The target is a bacterial protein annotated as Twin-arginine translocation pathway signal.

Target sequence: MKRVLRAGLVSLSVLAAVCPVRAADESASAAYRLRLYHLHTGERIDVIYRVGDRYLPEPVAELDHFLRDHRTGDIKDYDLKEFDLLHDLLVKLGRPDGEIDIVCGYRTPWSNNYLRQHGHGVAEHSQHMEAKAIDIRIPGVSSAVVRDAALSLQRGGVGYYAQSDFVHVDVGRVRQW

Starting minibinder sequence: DEELEKLMDELDIAFYRNVYRLVRERGLEPLLDDPEFLKIAKEKEIAFMAAVEKEYRKLKGEDDGQ

In silico complex, binder last:
């Protein structure tokens, strides 16, 4: 009697319910995390700023505040592609949950001119002034390796500062120095 | 002078790190978003960094032409 129920009932409905193919839609719900430490302010942030294609307004605003000009306190809304660049850089390096040290985020025209006048090799029209650039170190990864990974992404400008030990990454025109 | 640039970058980080830390330790965090406080802090940074650079160049036999 029981042997009848069998197999037929179980086979088709159960397989459809397993739905390993639906696991392919997990990319639409992928969480984009950034863990940052600001070298000048001593502040830390650890947020999920994006899920799938949706940017989360409150975490994004927290990132913008974190990346403010530490000399003036001024906040500018970052180009969201810059956050994605940092995330994808970590993935490229095999460190998707790694912490990034932030050397510099947004620069007001005043801060940018101050640094330029003191021989820091700072451009007059820096992408930092547009909230499209961030200067970074990645703990446990040499800045030369960070530079090469950033260059491979082809997402914008990459500047390597061997002596000061950081990498500039931006979402402007693809270029290097 | 790469040695000077490295020194100045390290001192710039240390200056702001200590300003932010001390203000927090004293429970005065609203100052970190106060434009007048930050203006005074950067005036002090400018003077400090200028003094360090001047002494560095003097010790290396480099003068700013004064």
């Amino acid at each position: 009697m029981k042997r009848v129920l069998r197999a037929g009932l179980v086979s088709l409905s159960v397989l459809a319910a397993v739905c390993p193919v639906r696991a392919a839609d997990e990319s639409a719900s992928a969480a984009y995390r950034l863990r940052l430490y600001h070298l000048h302010t001593g502040e830390r942030i650890d947020v999920i700023y994006r899920v799938g294609d949706r940017y989360l307004p409150e975490p994004v605003a927290e990132l913008d505040h974190f990346l403010r000009d530490h000399r003036t306190g001024d906040i500018k809304d970052y180009d969201l592609k810059e956050f994605d660049l940092l995330h994808d850089l970590l993935v490229k390096l095999g460190r998707p949950d790694g912490e990034i040290d932030i050397v510099c985020g947004y620069r007001t025209p005043w801060s940018n001119n101050y640094l330029r006048q003191h021989g820091h090799g700072v451009a007059e029209h820096s992408q930092h002034m547009e909230a499209k650039a961030i200067d970074i170190r990645i703990p446990g990864v040499s800045s030369a390796v960070v530079r090469d990974a950033a260059l491979s992404l082809q997402r914008g400008g990459v500047g390597y500062y061997a002596q000061s030990d950081f990498v500039h990454v931006d979402v402007g025109r693809v270029r290097q120095w | 002078d790469e040695e000077l640039e490295k020194l100045m970058d390290e001192l710039d980080i240390a200056f702001y790190r200590n300003v932010y830390r001390l203000v927090r330790e004293r429970g005065l965090e609203p100052l970190l978003d106060d434009p007048e406080f930050l203006k005074i802090a950067k005036e002090k940074e400018i003077a400090f960094m200028a003094a360090v650079e001047k002494e560095y160049r003097k010790l290396k036999g480099e003068d700013d032409g004064q």

Every structure and binding outcome here is a computed prediction, not a measurement.

## Design 1: Leu38→Tyr

Leu38, in the binder's third helix, rests against target Thr72. What would you expect Leu38→Tyr to do to target engagement?

Prediction: Probably much weaker engagement. No reliable bound arrangement emerges, so there are no contacts to explain why. The starting design remains the current lead.

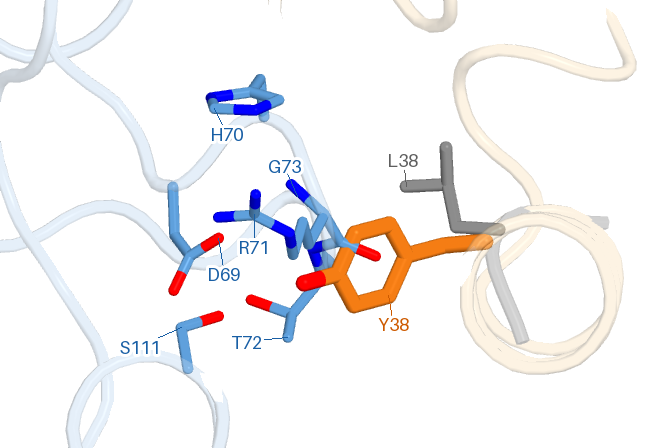
Leu38→Tyr near Arg71, Thr72 and Gly73, with the old side chain gray, the new one orange and target residues blue. These views use one predicted model apiece and draw its polar contacts as dashes; the description keeps to bonds found in a majority of the models.

## Design 2: Glu2→Asn and Ile46→Val

Glu2, in the binder's first helix, touches target Gln163, while Ile46, in the third, meets target Trp110 and Tyr114. Do Glu2→Asn and Ile46→Val make this a weaker binder?

Prediction: Yes, far weaker, with no dependable placement. Valine may cover the aromatic rings less well, but neither change can be blamed alone. Both are dropped.

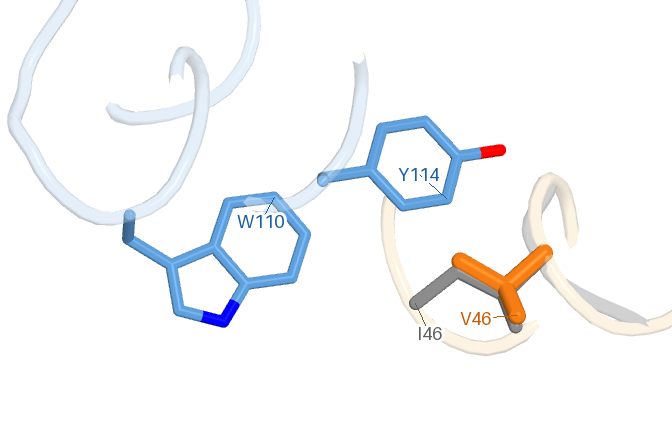
Ile46→Val beside target Trp110 and Tyr114.

## Design 3: Glu2→Thr and Glu53→Val

Binder Glu2 contacts target Gln163, and Glu53, in the third helix, grazes target His118. What consequence do Glu2→Thr and Glu53→Val have for binding?

Prediction: Binding becomes much weaker, and the complex is uncertain. Both new residues are β-branched and less suited to helices, though their effects cannot be separated. Neither is kept.

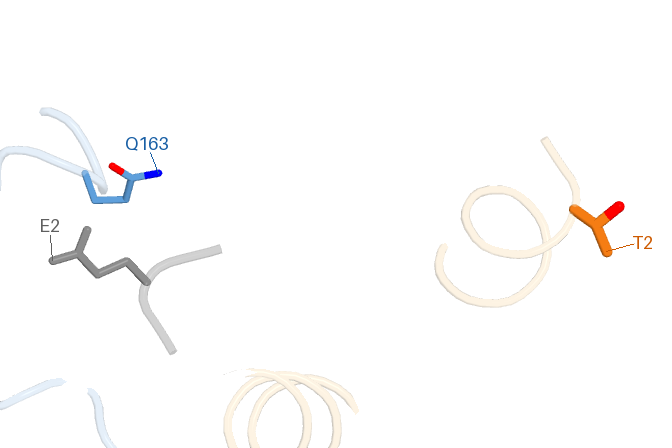
Glu2→Thr beside target Gln163.

## Design 4: Asp12→Leu and Ile46→Ala

Asp12, in the binder's first helix, hydrogen-bonds to target His40 and forms a salt bridge with Arg71. Binder Ile46 lies against target Trp110 and Tyr114. If Asp12→Leu and Ile46→Ala were the only differences from the current lead, would binding remain the same?

Prediction: No, it would fall sharply, leaving no trustworthy pose. Losing the carboxylate, the hydrophobic bulk or both could be responsible. The pair is discarded.

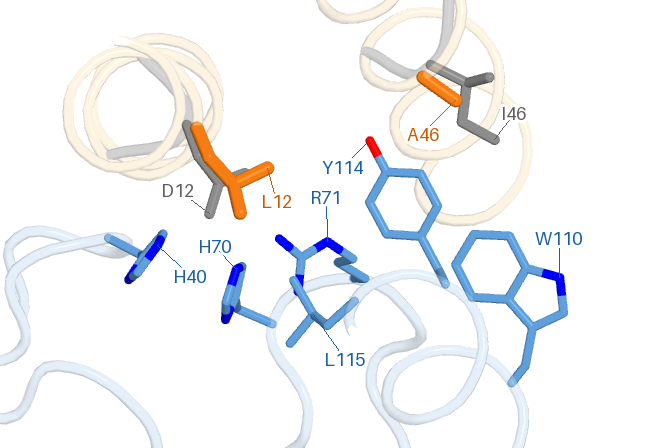
Asp12→Leu and Ile46→Ala near target His40, Arg71, Trp110 and Tyr114.

## Design 5: Glu2→Leu

Binder Glu2 sits against target Gln163. How would you expect Glu2→Leu to affect engagement?

Prediction: Probably far weaker engagement, without a settled pose. Leucine may suit this polar spot poorly, but so small a contact hardly explains the loss. Glu2 stays.

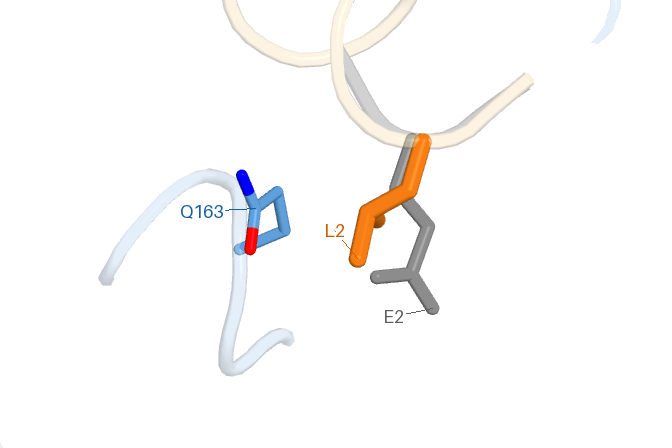
Glu2→Leu beside target Gln163.

## Design 6: Tyr16→Phe

Tyr16, in the binder's first helix, nestles against target His40, His70 and Arg71. Does Tyr16→Phe weaken binding?

Prediction: Yes, greatly, and the binder is no longer placed with confidence. Only a hydroxyl is removed, which suggests that it matters among these polar neighbours. Tyr16 stays.

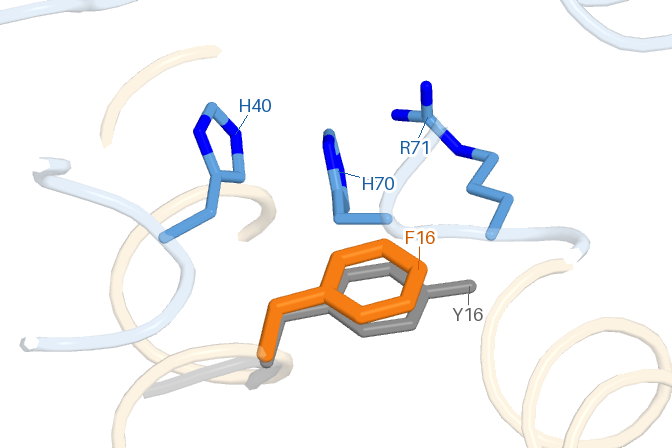
Tyr16→Phe among target His40, His70 and Arg71.

## Design 7: Asp12→Glu

Binder Asp12 bonds with target His40 and Arg71. What consequence does Asp12→Glu have for binding?

Prediction: Binding becomes much weaker, with no convincing complex. The charge is preserved, so the extra methylene probably puts the carboxylate out of position. The starting design remains the current lead.

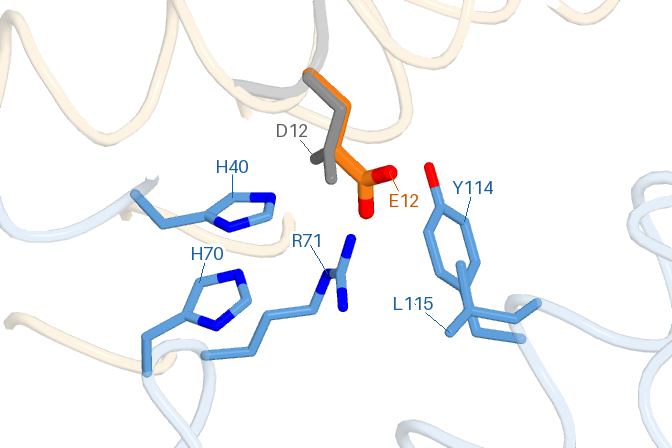
Asp12→Glu near target His40, His70 and Arg71.

## Design 8: Lys42→Phe

Lys42, in the binder's third helix, leans on target Trp110. If Lys42→Phe were the only difference, would binding remain the same?

Prediction: No, it would increase. Phe42 contacts target Arg71, Trp110 and Tyr114, although binder Ile46 loses touch with Trp110. The ring probably fills this aromatic patch better and removes a positive charge near Arg71. This design becomes the current lead.

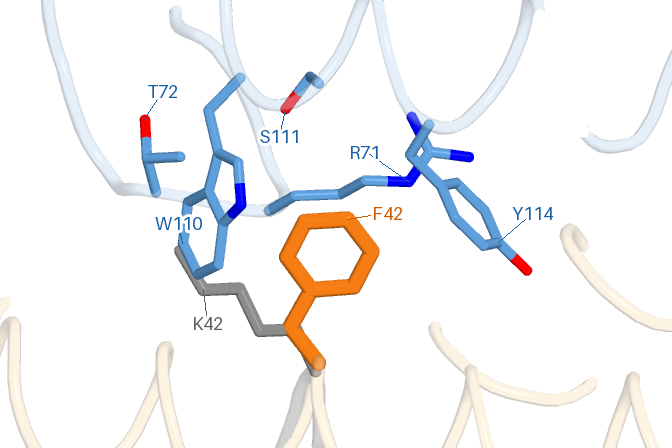
Lys42→Phe among target Arg71, Trp110 and Tyr114.

## Design 9: Leu38→Tyr

With Phe42 in place, binder Leu38 still touches target Thr72. What would you expect from Leu38→Tyr now?

Prediction: Probably no real change in engagement. Tyr38 spreads across target Arg71, Thr72 and Gly73, while binder Glu5 loses contact with target His120. The contrast with design 1 suggests that Phe42 makes the interface more tolerant. The change is not adopted.

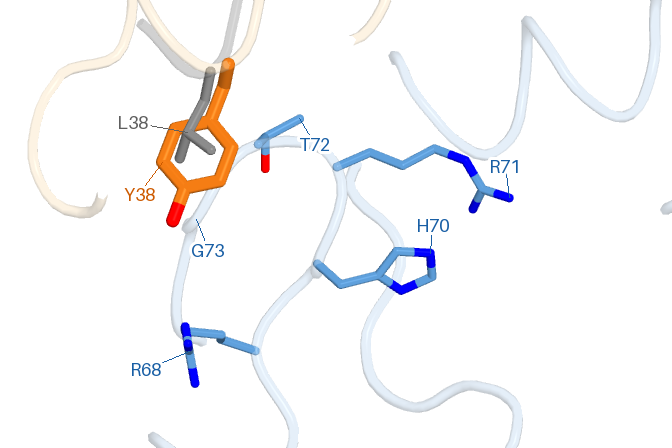
Leu38→Tyr along target Arg71, Thr72 and Gly73.

## Design 10: Glu2→Arg

In the current lead, Glu2 touches target Gln163 and hydrogen-bonds to it. Does Glu2→Arg make this a weaker binder?

Prediction: No, binding is about the same. Arg2 keeps the contact without the hydrogen bond, and binder Phe42 gains contact with target Ser111. Neither that bond nor the negative charge seems essential here. Glu2 is retained.

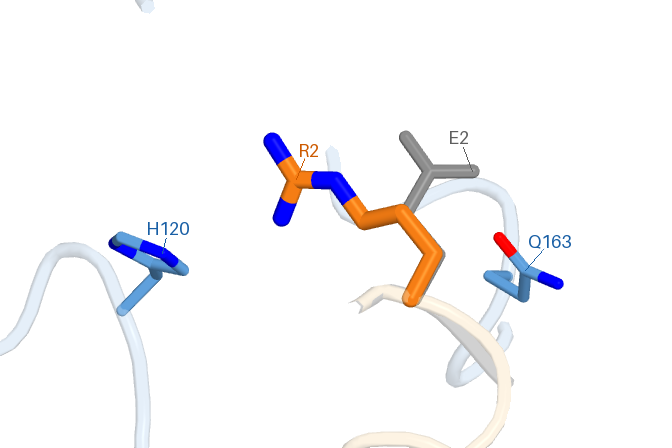
Glu2→Arg near target His120 and Gln163.

## Design 11: Glu45→Phe

Glu45, in the binder's third helix, forms a salt bridge with target Arg71. What consequence does Glu45→Phe have for binding?

Prediction: Binding becomes stronger. Phe45 lies against target Tyr114 and binder Phe42 reaches target Ser111, while binder Glu5 loses target His120. Aromatic packing apparently outweighs the salt bridge, perhaps because binder Asp12 still pairs with Arg71. The current lead now carries Phe42 and Phe45.

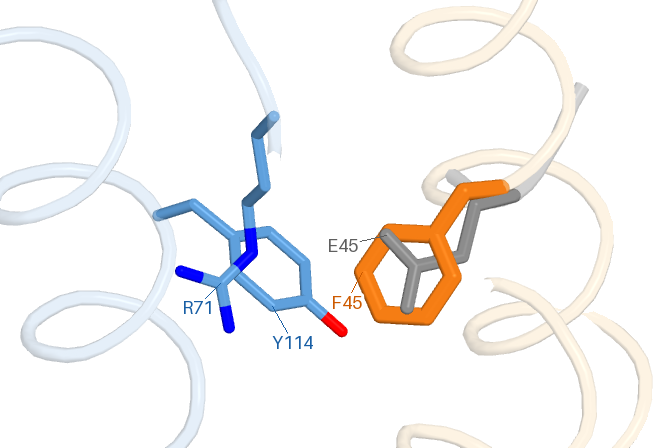
Glu45→Phe near target Arg71 and Tyr114.

## Design 12: Asp12→Pro

Binder Asp12 still holds target His40 and Arg71. If Asp12→Pro were the only difference from the current lead, would binding remain the same?

Prediction: No, it would drop steeply, with no credible pose. Proline removes the carboxylate and probably distorts the helix too. Asp12 stays.

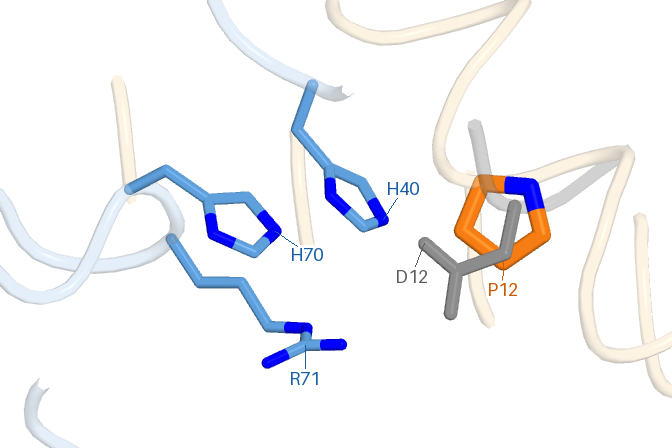
Asp12→Pro near target His40, His70 and Arg71.

## Design 13: Leu38→Ala

Binder Leu38 rests on target Thr72. How would you expect Leu38→Ala to affect engagement?

Prediction: Probably weaker engagement. Ala38 still touches Thr72, but binder Phe42 loses target Ser111. A methyl group may give this helix too little support against the target. Leu38 is retained.

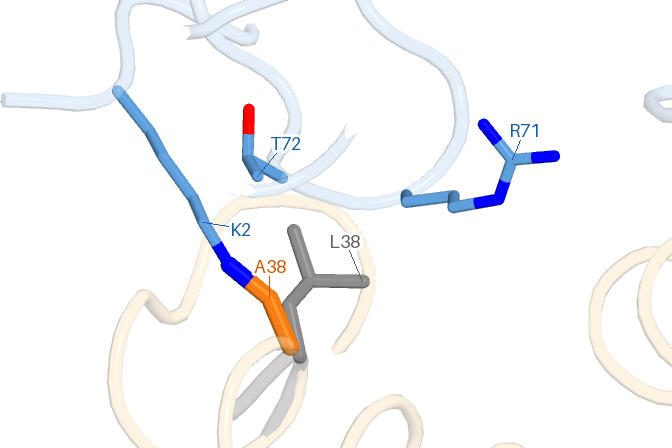
Leu38→Ala near target Arg71 and Thr72.

## Design 14: Tyr20→Gln

Tyr20, in the binder's first helix, lies on target Thr41 and hydrogen-bonds to the backbone of His70. Does Tyr20→Gln weaken binding?

Prediction: Yes, by a wide margin. Gln20 keeps the Thr41 contact but lacks the backbone bond, and binder Phe42 loses target Ser111. Glutamine probably cannot match the reach of tyrosine's rigid ring and hydroxyl. Tyr20 stays.

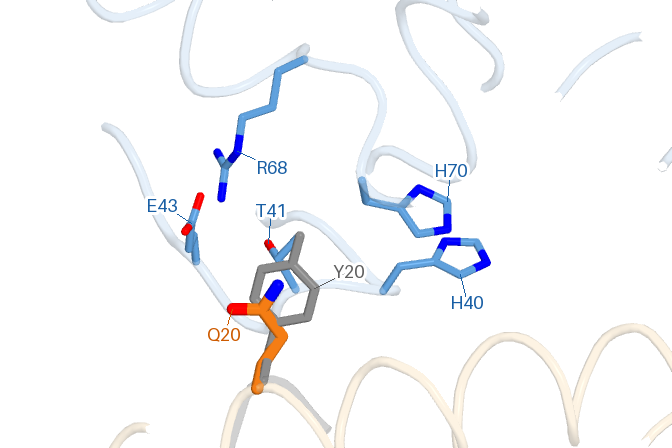
Tyr20→Gln near target Thr41 and His70.

## Design 15: Tyr16→Phe

Binder Tyr16 still meets target His40, His70 and Arg71. What consequence does Tyr16→Phe have with Phe42 and Phe45 present?

Prediction: Binding becomes weaker, though less drastically than in design 6. Phe16 touches the same residues, so the contacts do not explain the loss, but both results point to a role for the hydroxyl. The change is dropped.

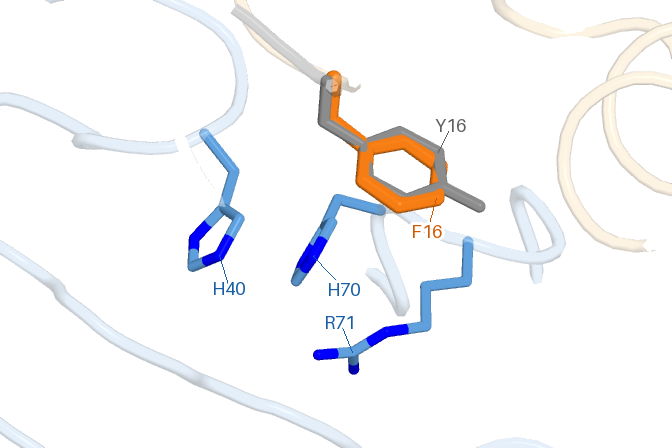
Tyr16→Phe beside target His40, His70 and Arg71.

## Design 16: Glu2→Asp

Binder Glu2 touches and hydrogen-bonds to target Gln163. If Glu2→Asp were the only difference, would binding remain the same?

Prediction: Yes, roughly the same. Asp2 touches Gln163 without the hydrogen bond, again suggesting that the bond adds little. The current lead stands.

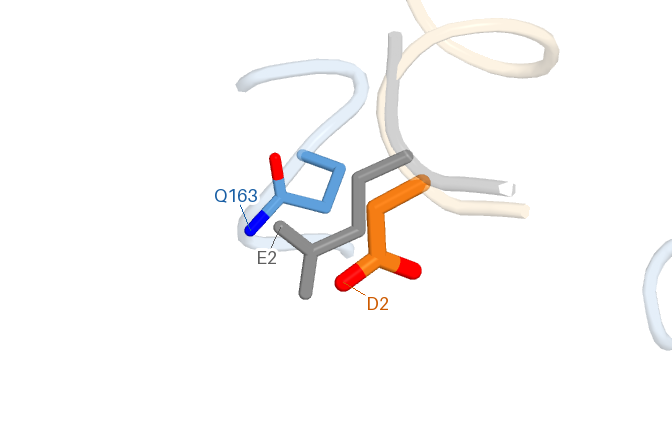
Glu2→Asp beside target Gln163.

## Design 17: Glu53→His

Binder Glu53 only brushes target His118. What would you expect Glu53→His to do to engagement?

Prediction: Probably little or no change. His53 makes no lasting contact with the target, and there was apparently little to lose at this edge. Glu53 is retained.

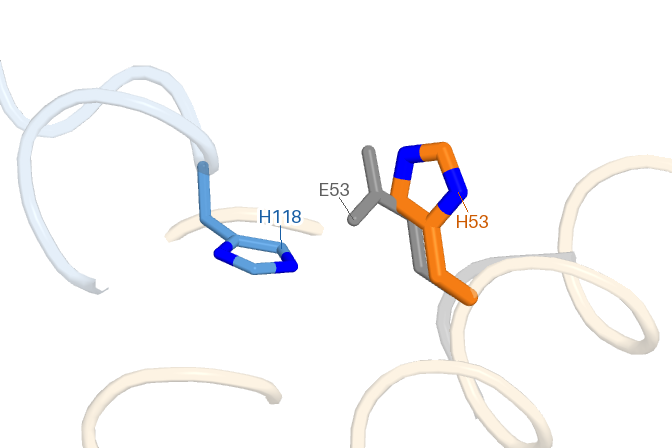
Glu53→His near target His118.

## Design 18: Asp9→Leu and Leu38→Tyr

Asp9, in the binder's first helix, hydrogen-bonds to target Ser164, and binder Leu38 touches target Thr72. Do Asp9→Leu and Leu38→Tyr make this a weaker binder?

Prediction: No, a stronger one. Leu9 settles against target Val103 and Phe166, and Tyr38 covers Thr72 and Gly73. Binder Glu5 regains target His120, while binder Asp12 packs against target His40 and adds a hydrogen bond to His70. Covering a hydrophobic patch with leucine is a plausible cause, but Leu9 is never tested alone, so the credit belongs to the pair. Both changes are kept.

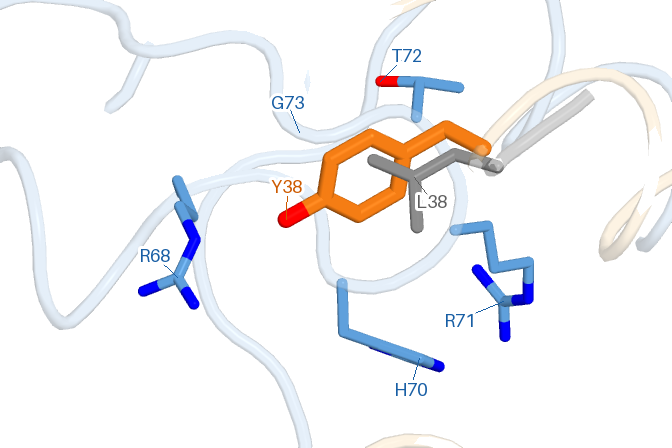
Leu38→Tyr beside target Thr72 and Gly73.

## What the predictions favor

Design 18 is the best overall. It carries Asp9→Leu, Leu38→Tyr, Lys42→Phe and Glu45→Phe, has a confidently modelled interface, and is predicted to bind far better than the starting design.

Final sequence: DEELEKLMLELDIAFYRNVYRLVRERGLEPLLDDPEFYKIAFEKFIAFMAAVEKEYRKLKGEDDGQ

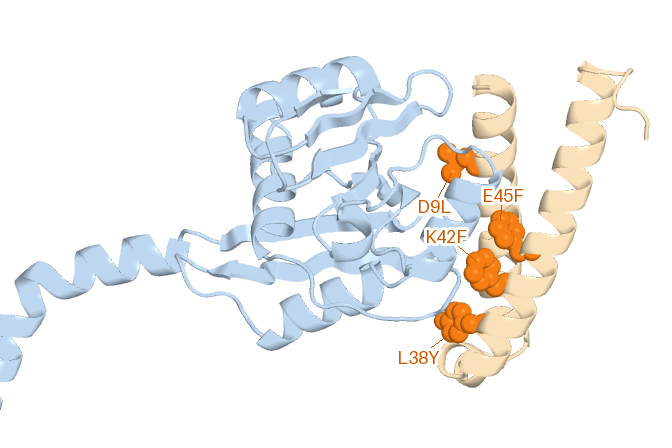
The final complex, with the target pale blue, the binder pale orange and side chains that differ from the start as orange spheres.

On the binder's first helix, the predictions favor precise polar chemistry: a short carboxylate at 12 for target His40, His70 and Arg71, tyrosine at 16 beside the same residues, and tyrosine at 20 to reach the His70 backbone. Binder Ile13, Arg17 and Arg24 also engage the target between Tyr37 and Glu43, but are never varied.

Around this centre, the predictions favor hydrophobic cover: phenylalanines at binder positions 42 and 45 for the target's Trp110 and Tyr114 patch, and leucine at 9 for target Val103 and Phe166, paired with tyrosine at 38 over Thr72 and Gly73. Binder positions 2 and 53 tolerate the polar replacements tried once Phe42 is present.

The changes to avoid are replacing Asp12, even with glutamate, removing the Tyr16 hydroxyl, swapping Tyr20 for glutamine and trimming position 38 to alanine. Shrinking Ile46 is also suspect, though it is only tried alongside other changes.